# Mutating a nanobody against SpoVG

The target was the bacterial septation protein SpoVG. The binding site lay across several β-strands and their adjoining loops, where hydrophobic side chains sat among charged ones. Structures and effects on binding were all computed rather than measured.

Target sequence: MQITEVKVLPVNGDERLKAFVSIKLDACFVVRDMKIIQGNNGLFVAMPAKKMKDGTYRDLIHPLDQQTREMVEGLVLDEYKKVTSENVKKFSVVEGTQSKHVATV

Starting nanobody: QVQLVESGGGLVQAGGSLRLSCAASGFNVSGQSMYWYRQAPGKEREWVAAILTTGGLIEYADSVKGRFTISRDNAKNTVYLQMNSLKPEDTAVYYCYVHLDDDYWGQGTQVTVSA

The predicted pose of the binder on its target:
């Protein structure tokens, strides 16, 4: 299984919701409504989920093993960093030095 | 052919209301997550609201929460943005957006809020 596209739509001005995400698998299947969320221990990728009647959430589409989960998260967060770093560089005229760590977002 | 056409923009005084429409063709809005963005002069395009297909979720940018309402009418294949309590800082071109096989943007509709 190859991730053939990562689309990240950043959200400005929200403390928790950082982006909407979709991915394409093998150029023939799409997973929509993924999100990048600011958690207590850093950014994470939330899978498409359904809100249950008891107020809890159940993932509808999710990786079945840890290696796949880490690969998906890595690609998504790398794309987020690229997209937001381009905006920072446009507005970071004063800095002049490229940050090497996502923590600057 | 996928097409998004926004309408309903105009000039309004602060505190007023406008309802934007995004008429879609070439796909069904009921099966897709749909988004509103806006771009003020000299600023980056920013997300405003989303109506997601997964779980029927609706999300708003913090700057518009409580004032704007996104909705859809599947029979008319149209997405709406009801904008209430408008402020001068809401002045922008508003765009409808969907991600299908590609990114599709409408042409935009101008909203101008005078003090």
């Amino acid at each position: 299984m190859q991730i053939t596209e990562v689309k990240v739509l950043p959200v400005n001005g929200d403390e928790r919701l950082k982006a909407f995400v979709s991915i394409k698998l093998d150029a023939c299947f799409v997973v929509r409504d993924m999100k990048i969320i600011q958690g207590n221990n850093g950014l994470f990728v939330a899978m498409p989920a359904k809100k249950m009647k008891d107020g809890t959430y159940r993932d509808l589409i999710h990786p079945l093993d840890q290696q796949t989960r880490e690969m998906v998260e890595g690609l998504v967060l790398d794309e987020y960093k690229k997209v937001t770093s381009e905006n920072v560089k446009k507005f970071s005229v004063v800095e002049g030095t490229q940050s090497k760590h996502v923590a600057t977002v | 052919q996928v097409q998004l056409v926004e309408s309903g923009g105009g000039l309004v005084q602060a505190g007023g209301s406008l309802r934007l429409s995004c008429a879609a063709s070439g796909f069904n809005v009921s099966g897709q997550s749909m988004y509103w963005y806006r771009q003020a002069p000299g600023k980056e395009r920013e997300w405003v609201a989303a109506i997601l297909t997964t779980g029927g979720l609706i999300e708003y940018a913090d700057s518009v929460k409580g004032r704007f309402t996104i909705s859809r009418d599947n029979a008319k294949n149209t997405v709406y943005l009801q904008m209430n309590s408008l402020k001068p800082e809401d002045t922008a071109v508003y765009y409808c957006y969907v991600h299908l096989d590609d990114d599709y943007w409408g042409q935009g509709t101008q909203v101008t809020v005078s003090a």

Residues are numbered sequentially along each chain, not by an antibody scheme. Each mutant was compared with the parent, the best design up to that point. Mutations always refer to the binder.

## 1. Y35→E and E59→D

With Y35→E and E59→D, the nanobody was predicted to be a poorer binder than the parent, and had no reliable pose. In CDR1, Y35 had packed against target L9 and F20, while E59 in CDR2 had touched F20 and paired with target K35. A carboxylate probably suited that hydrophobic patch less than a ring.

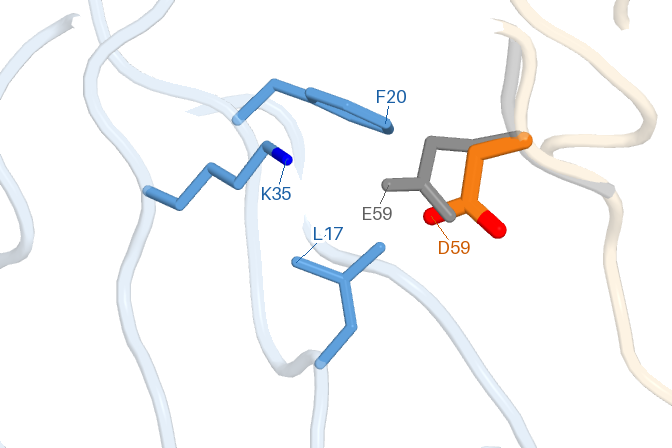
E59→D overlaid on the parent's pose near target L17, F20 and K35, with the old side chain gray, the new one orange and the target blue. Here and below, any dashes link polar atoms that lie close in one sampled model; the discussion ignores those that don't recur across predictions.

## 2. A50→S, T53→I and T54→P

The computed effect of A50→S, T53→I and T54→P on affinity was detrimental. In CDR2, A50 had rested on target F20, whereas T53 and T54 only grazed target D33 and A49, respectively. No dependable pose emerged, but serine's polarity or proline's backbone constraint may have interfered.

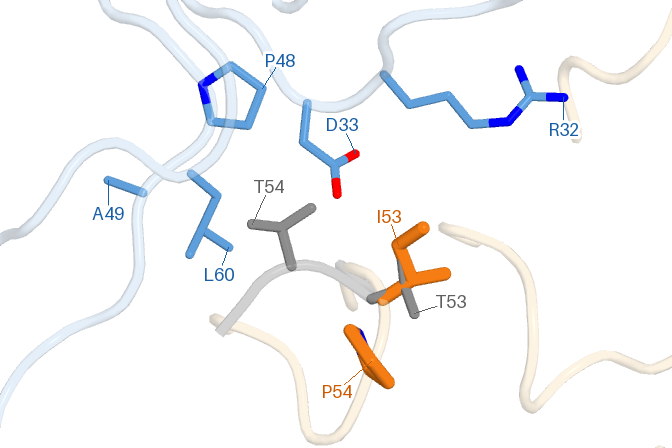
T54→P and T53→I overlaid on the parent's pose near target R32, D33, P48, A49 and L60.

## 3. T54→R and D101→S

According to the prediction, the mutant with T54→R and D101→S bound worse than the parent. T54 had made little contact, and D101 in CDR3 had formed a backbone hydrogen bond with target K24. The new pose was uncertain, and these contacts did not explain the loss.

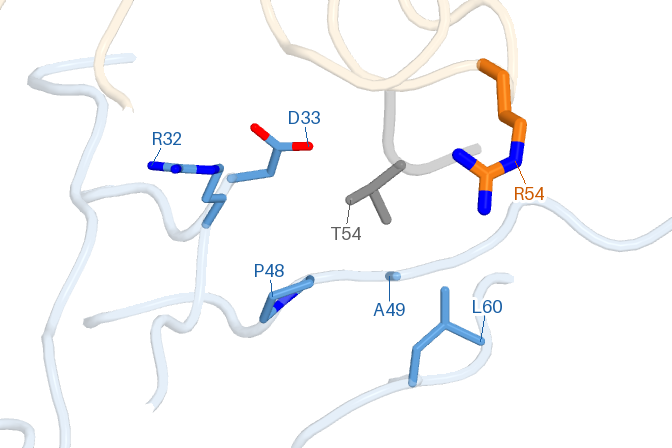
T54→R overlaid on the parent's pose near target R32, D33, P48, A49 and L60.

## 4. L52→F and D103→A

After L52→F and D103→A, the binder was expected to bind more loosely, with no settled pose. In CDR2, L52 had packed against target F20 and D33, where a ring might have crowded it. Alanine could not keep the salt bridge from CDR3's D103 to target K7.

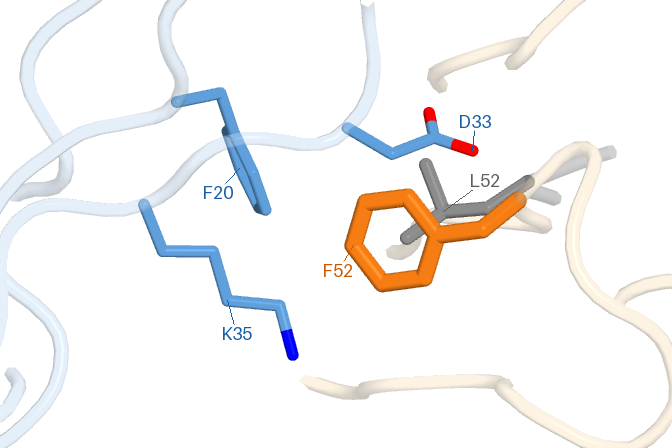
L52→F beside target F20, D33 and K35.

## 5. S33→D and Y97→L

S33→D and Y97→L gave a poorer predicted binder, which could not be placed reliably. Binder S33 in CDR1 had hydrogen-bonded to target D33, so aspartate probably brought like charges together. Leucine also replaced the CDR3 ring that had lain against target L9.

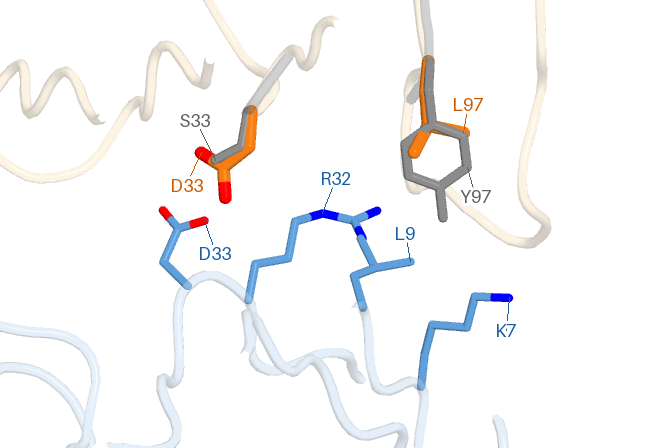
S33→D and Y97→L overlaid on the parent's pose near target K7, L9, R32 and D33.

## 6. S33→L, T53→N and T54→L

Together, S33→L, T53→N and T54→L had a detrimental effect on predicted affinity and left the pose unresolved. The two threonines had contributed little contact. Leucine could not reproduce the hydrogen bond from serine's hydroxyl to target D33, a plausible but unisolated cause.

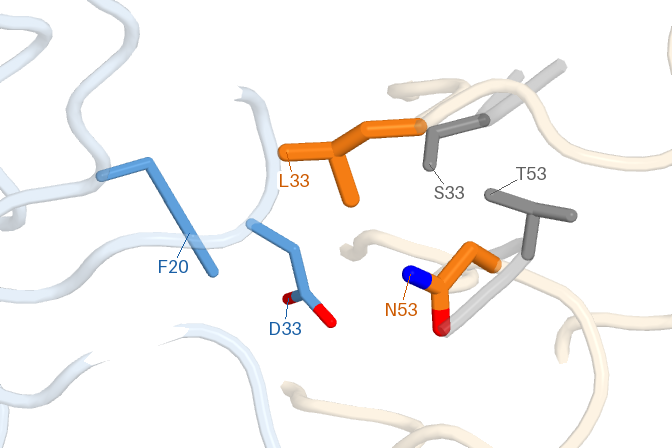
S33→L and T53→N beside target F20 and D33.

## 7. Y35→A, L52→Y and L57→M

The mutant carrying Y35→A, L52→Y and L57→M was predicted to bind worse than the parent, without a credible pose. Binder L57 in CDR2 had had no stable contact. The other mutations removed a ring from target L9 and F20 and added bulk beside target D33, either of which could have spoiled the fit.

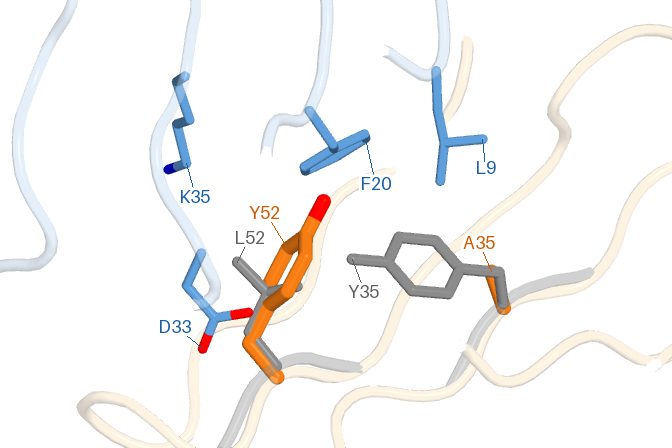
L52→Y and Y35→A overlaid on the parent's pose near target L9, F20, D33 and K35.

## 8. Q32→D, L52→W and H99→W

After Q32→D, L52→W and H99→W, modelled binding was looser and the pose uncertain. In CDR1, Q32 had hydrogen-bonded to target R32. In CDR3, H99 had packed on target K7 and hydrogen-bonded to target S22 and, through backbone, R32. Two tryptophans may have been too bulky.

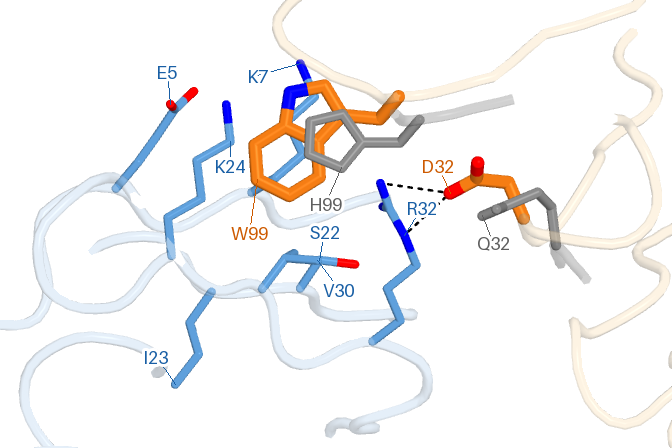
H99→W and Q32→D among target E5, K7, S22, I23, K24, V30 and R32.

## 9. Y35→V and Y97→W

Y35→V and Y97→W made the nanobody a poorer predicted binder, again lacking a trustworthy pose. Both tyrosines had packed on target L9. The replacements were hydrophobic, which suggested that shape also mattered there.

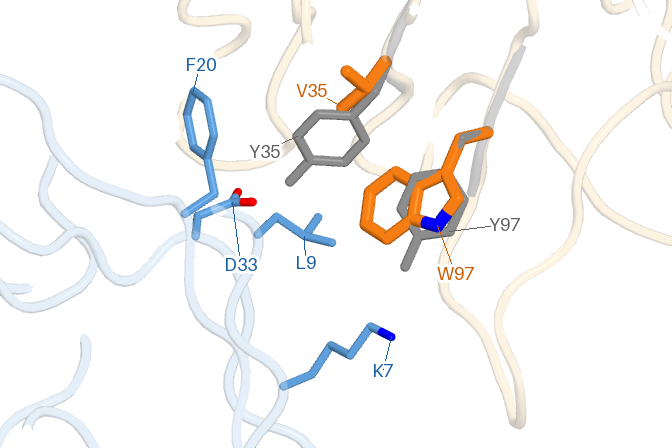
Y35→V and Y97→W overlaid on the parent's pose near target K7, L9, F20 and D33.

## 10. Q32→E and H99→Y

The computed effect of Q32→E and H99→Y on affinity was beneficial. Glutamate turned the hydrogen bond with target R32 into a salt bridge. Tyrosine traded the hydrogen bond to target S22 for one to E5, packed on K7 and S22, and kept the backbone bond to R32. Either mutation could have helped, and both were carried forward.

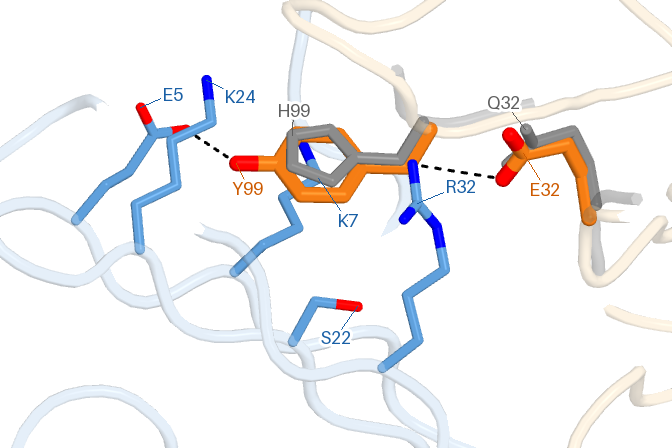
H99→Y and Q32→E among target E5, K7, S22, K24 and R32.

## 11. E59→D and Y97→F

According to the prediction, the mutant with E59→D and Y97→F bound better and became the parent. Aspartate kept the salt bridge to target K35 but left F20, phenylalanine still packed on target L9, and binder L57 gained contact with target Y57. The tolerance of E59→D here pointed to Y35→E as the liability in mutant 1, although the backgrounds differed.

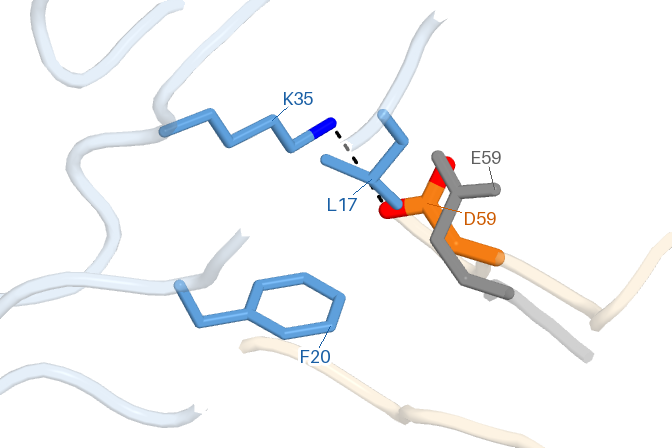
E59→D beside target L17, F20 and K35.

## 12. S33→R, Y99→V and D103→S

After S33→R, Y99→V and D103→S, the binder was predicted to bind far more loosely, with no reliable pose. Valine could not reach target E5 as tyrosine had, and serine could not form the salt bridge to target K7. Arginine complemented target D33 in charge but may have been too long for serine's place.

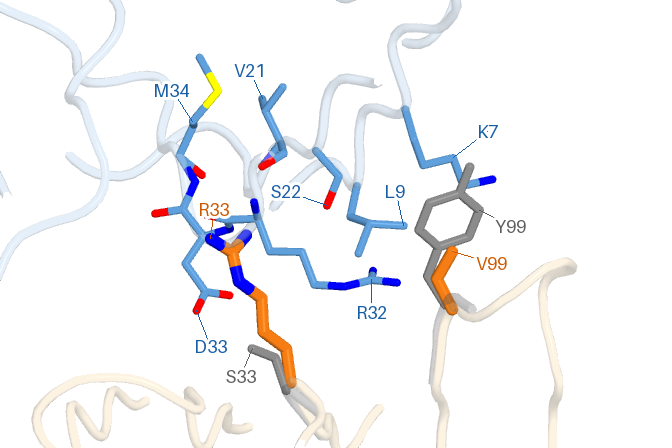
Y99→V and S33→R overlaid on the parent's pose near target K7, L9, V21, S22, R32, D33 and M34.

## 13. Y99→S and D103→N

Y99→S and D103→N yielded a poorer predicted binder. Serine hydrogen-bonded to target K7 but gave up the ring's contacts, and neutral asparagine only brushed target K7 and T104. New contacts from binder Y37 to target L9, and from binder L100 to target K7 through backbone, apparently did not compensate.

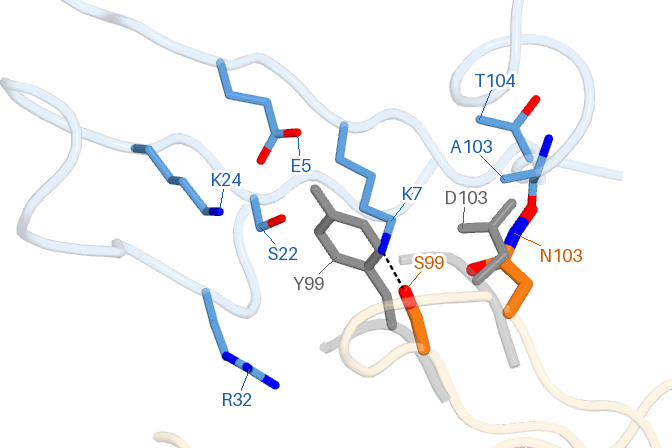
Y99→S and D103→N among target E5, K7, S22, K24, R32, A103 and T104.

## 14. T53→Q and G55→D

The expected effect of T53→Q and G55→D on affinity was detrimental. In this parent, T53 had a backbone hydrogen bond to target D33, which glutamine lost. Aspartate packed on target K50, which glycine had only skimmed, but formed no salt bridge. Binder T54 also left target P48, suggesting that CDR2 had shifted.

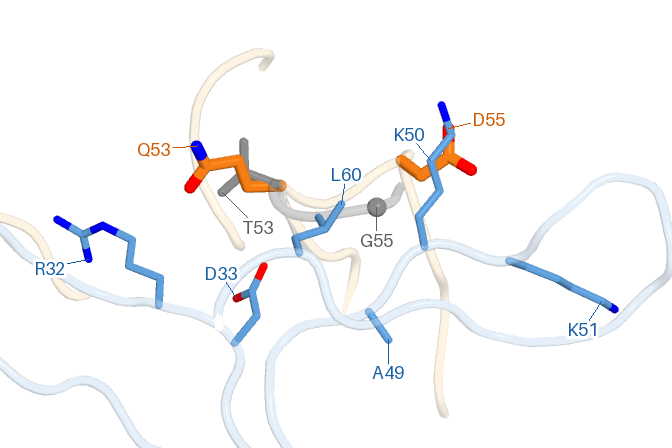
G55→D and T53→Q among target R32, D33, A49, K50, K51 and L60.

## 15. T53→V and T54→I

The mutant with T53→V and T54→I was predicted to bind better, and replaced the parent. Both positions kept their backbone hydrogen bonds to target D33. Isoleucine gave up threonine's side-chain bond to that residue but extended its packing from target D33 and P48 to R32 and L60, while binder L57 gained target K50. Retaining β-branching may have preserved the loop's shape as nonpolar contact grew.

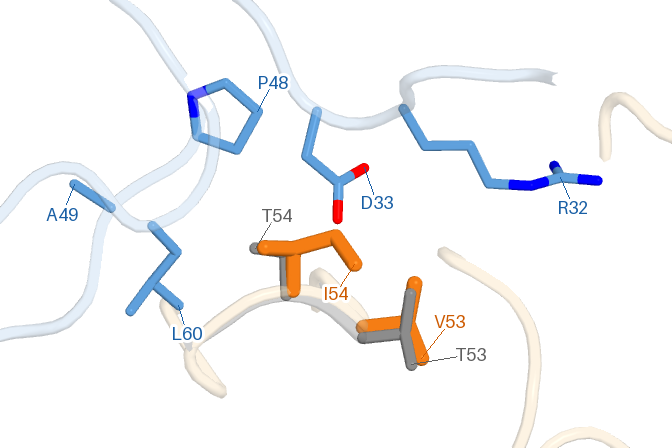
T54→I and T53→V among target R32, D33, P48, A49 and L60.

## 16. S33→Y, G55→W and L57→Y

After S33→Y, G55→W and L57→Y, computed binding was far looser and the pose indeterminate. Binder S33 had bonded to target D33, G55 had lain close to target A49, K50 and L60, and L57 had packed on target A49, K50 and Y57. Three large rings probably overfilled these spaces.

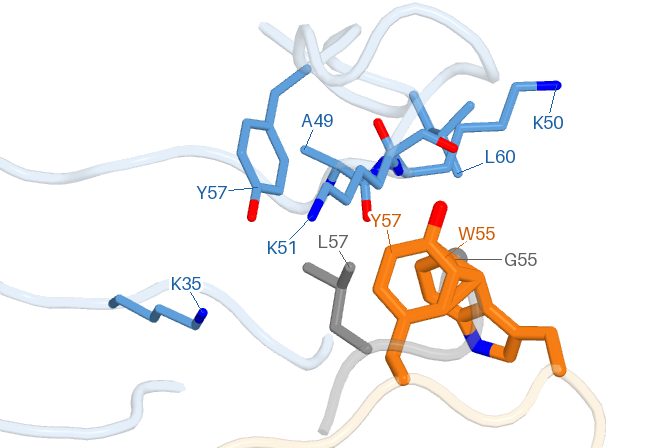
G55→W and L57→Y overlaid on the parent's pose near target K35, A49, K50, K51, Y57 and L60.

## 17. L52→E, L57→I and I58→L

L52→E, L57→I and I58→L produced a better predicted binder and were kept. Glutamate left target F20 and formed a salt bridge with K35, perhaps offsetting its proximity to the like-charged target D33. Binder I57 retained only target Y57, and position 58 still had no stable contact. Binder I54 gained target I61 and D59 returned to target F20, so no single mutation could be credited.

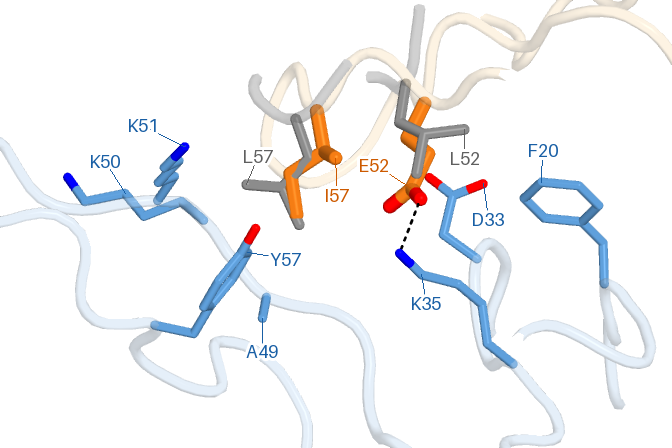
L57→I and L52→E among target F20, D33, K35, A49, K50, K51 and Y57.

## What the predictions favored

Mutant 17 was the best overall, with a confidently modelled interface and far better predicted binding than the starting nanobody. It combined the mutations of mutants 10, 11, 15 and 17.

Final sequence: QVQLVESGGGLVQAGGSLRLSCAASGFNVSGESMYWYRQAPGKEREWVAAIEVIGGILDYADSVKGRFTISRDNAKNTVYLQMNSLKPEDTAVYYCFVYLDDDYWGQGTQVTVSA

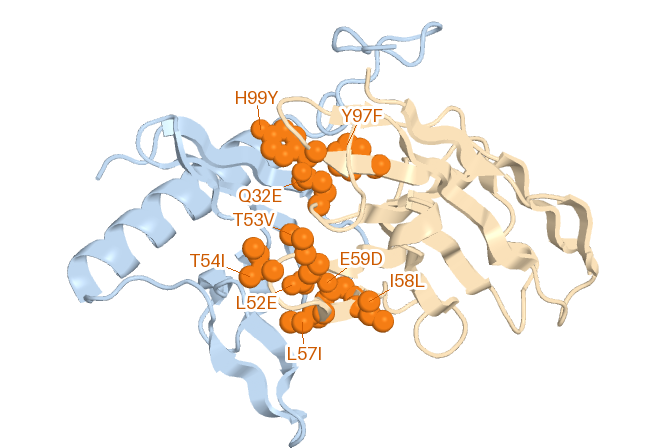
The final complex, with the target pale blue, the binder pale orange and side chains that differ from the start as orange spheres.

The predictions favored covering target L9, V11, L17 and F20 with the binder's aromatic Y35, W47 and F97 and its small A50. Around this patch they favored acidic side chains facing the target's basic ones: E32 to R32, E52 and D59 to K35, and D103 to K7. Binder Y99 suited the surface at target E5, K7 and S22. Target D33 was met by a small hydroxyl at binder position 33 and by backbone bonds at 53 and 54, where branched hydrophobic residues packed on target R32 and, from 54, on P48, L60 and I61.

Predicted binding fell in every mutant that replaced binder S33, Y35, G55 or D103, put an aromatic ring at 52, or placed a small residue at 99. Because mutations always came in groups, these are combinations to avoid rather than proven individual effects.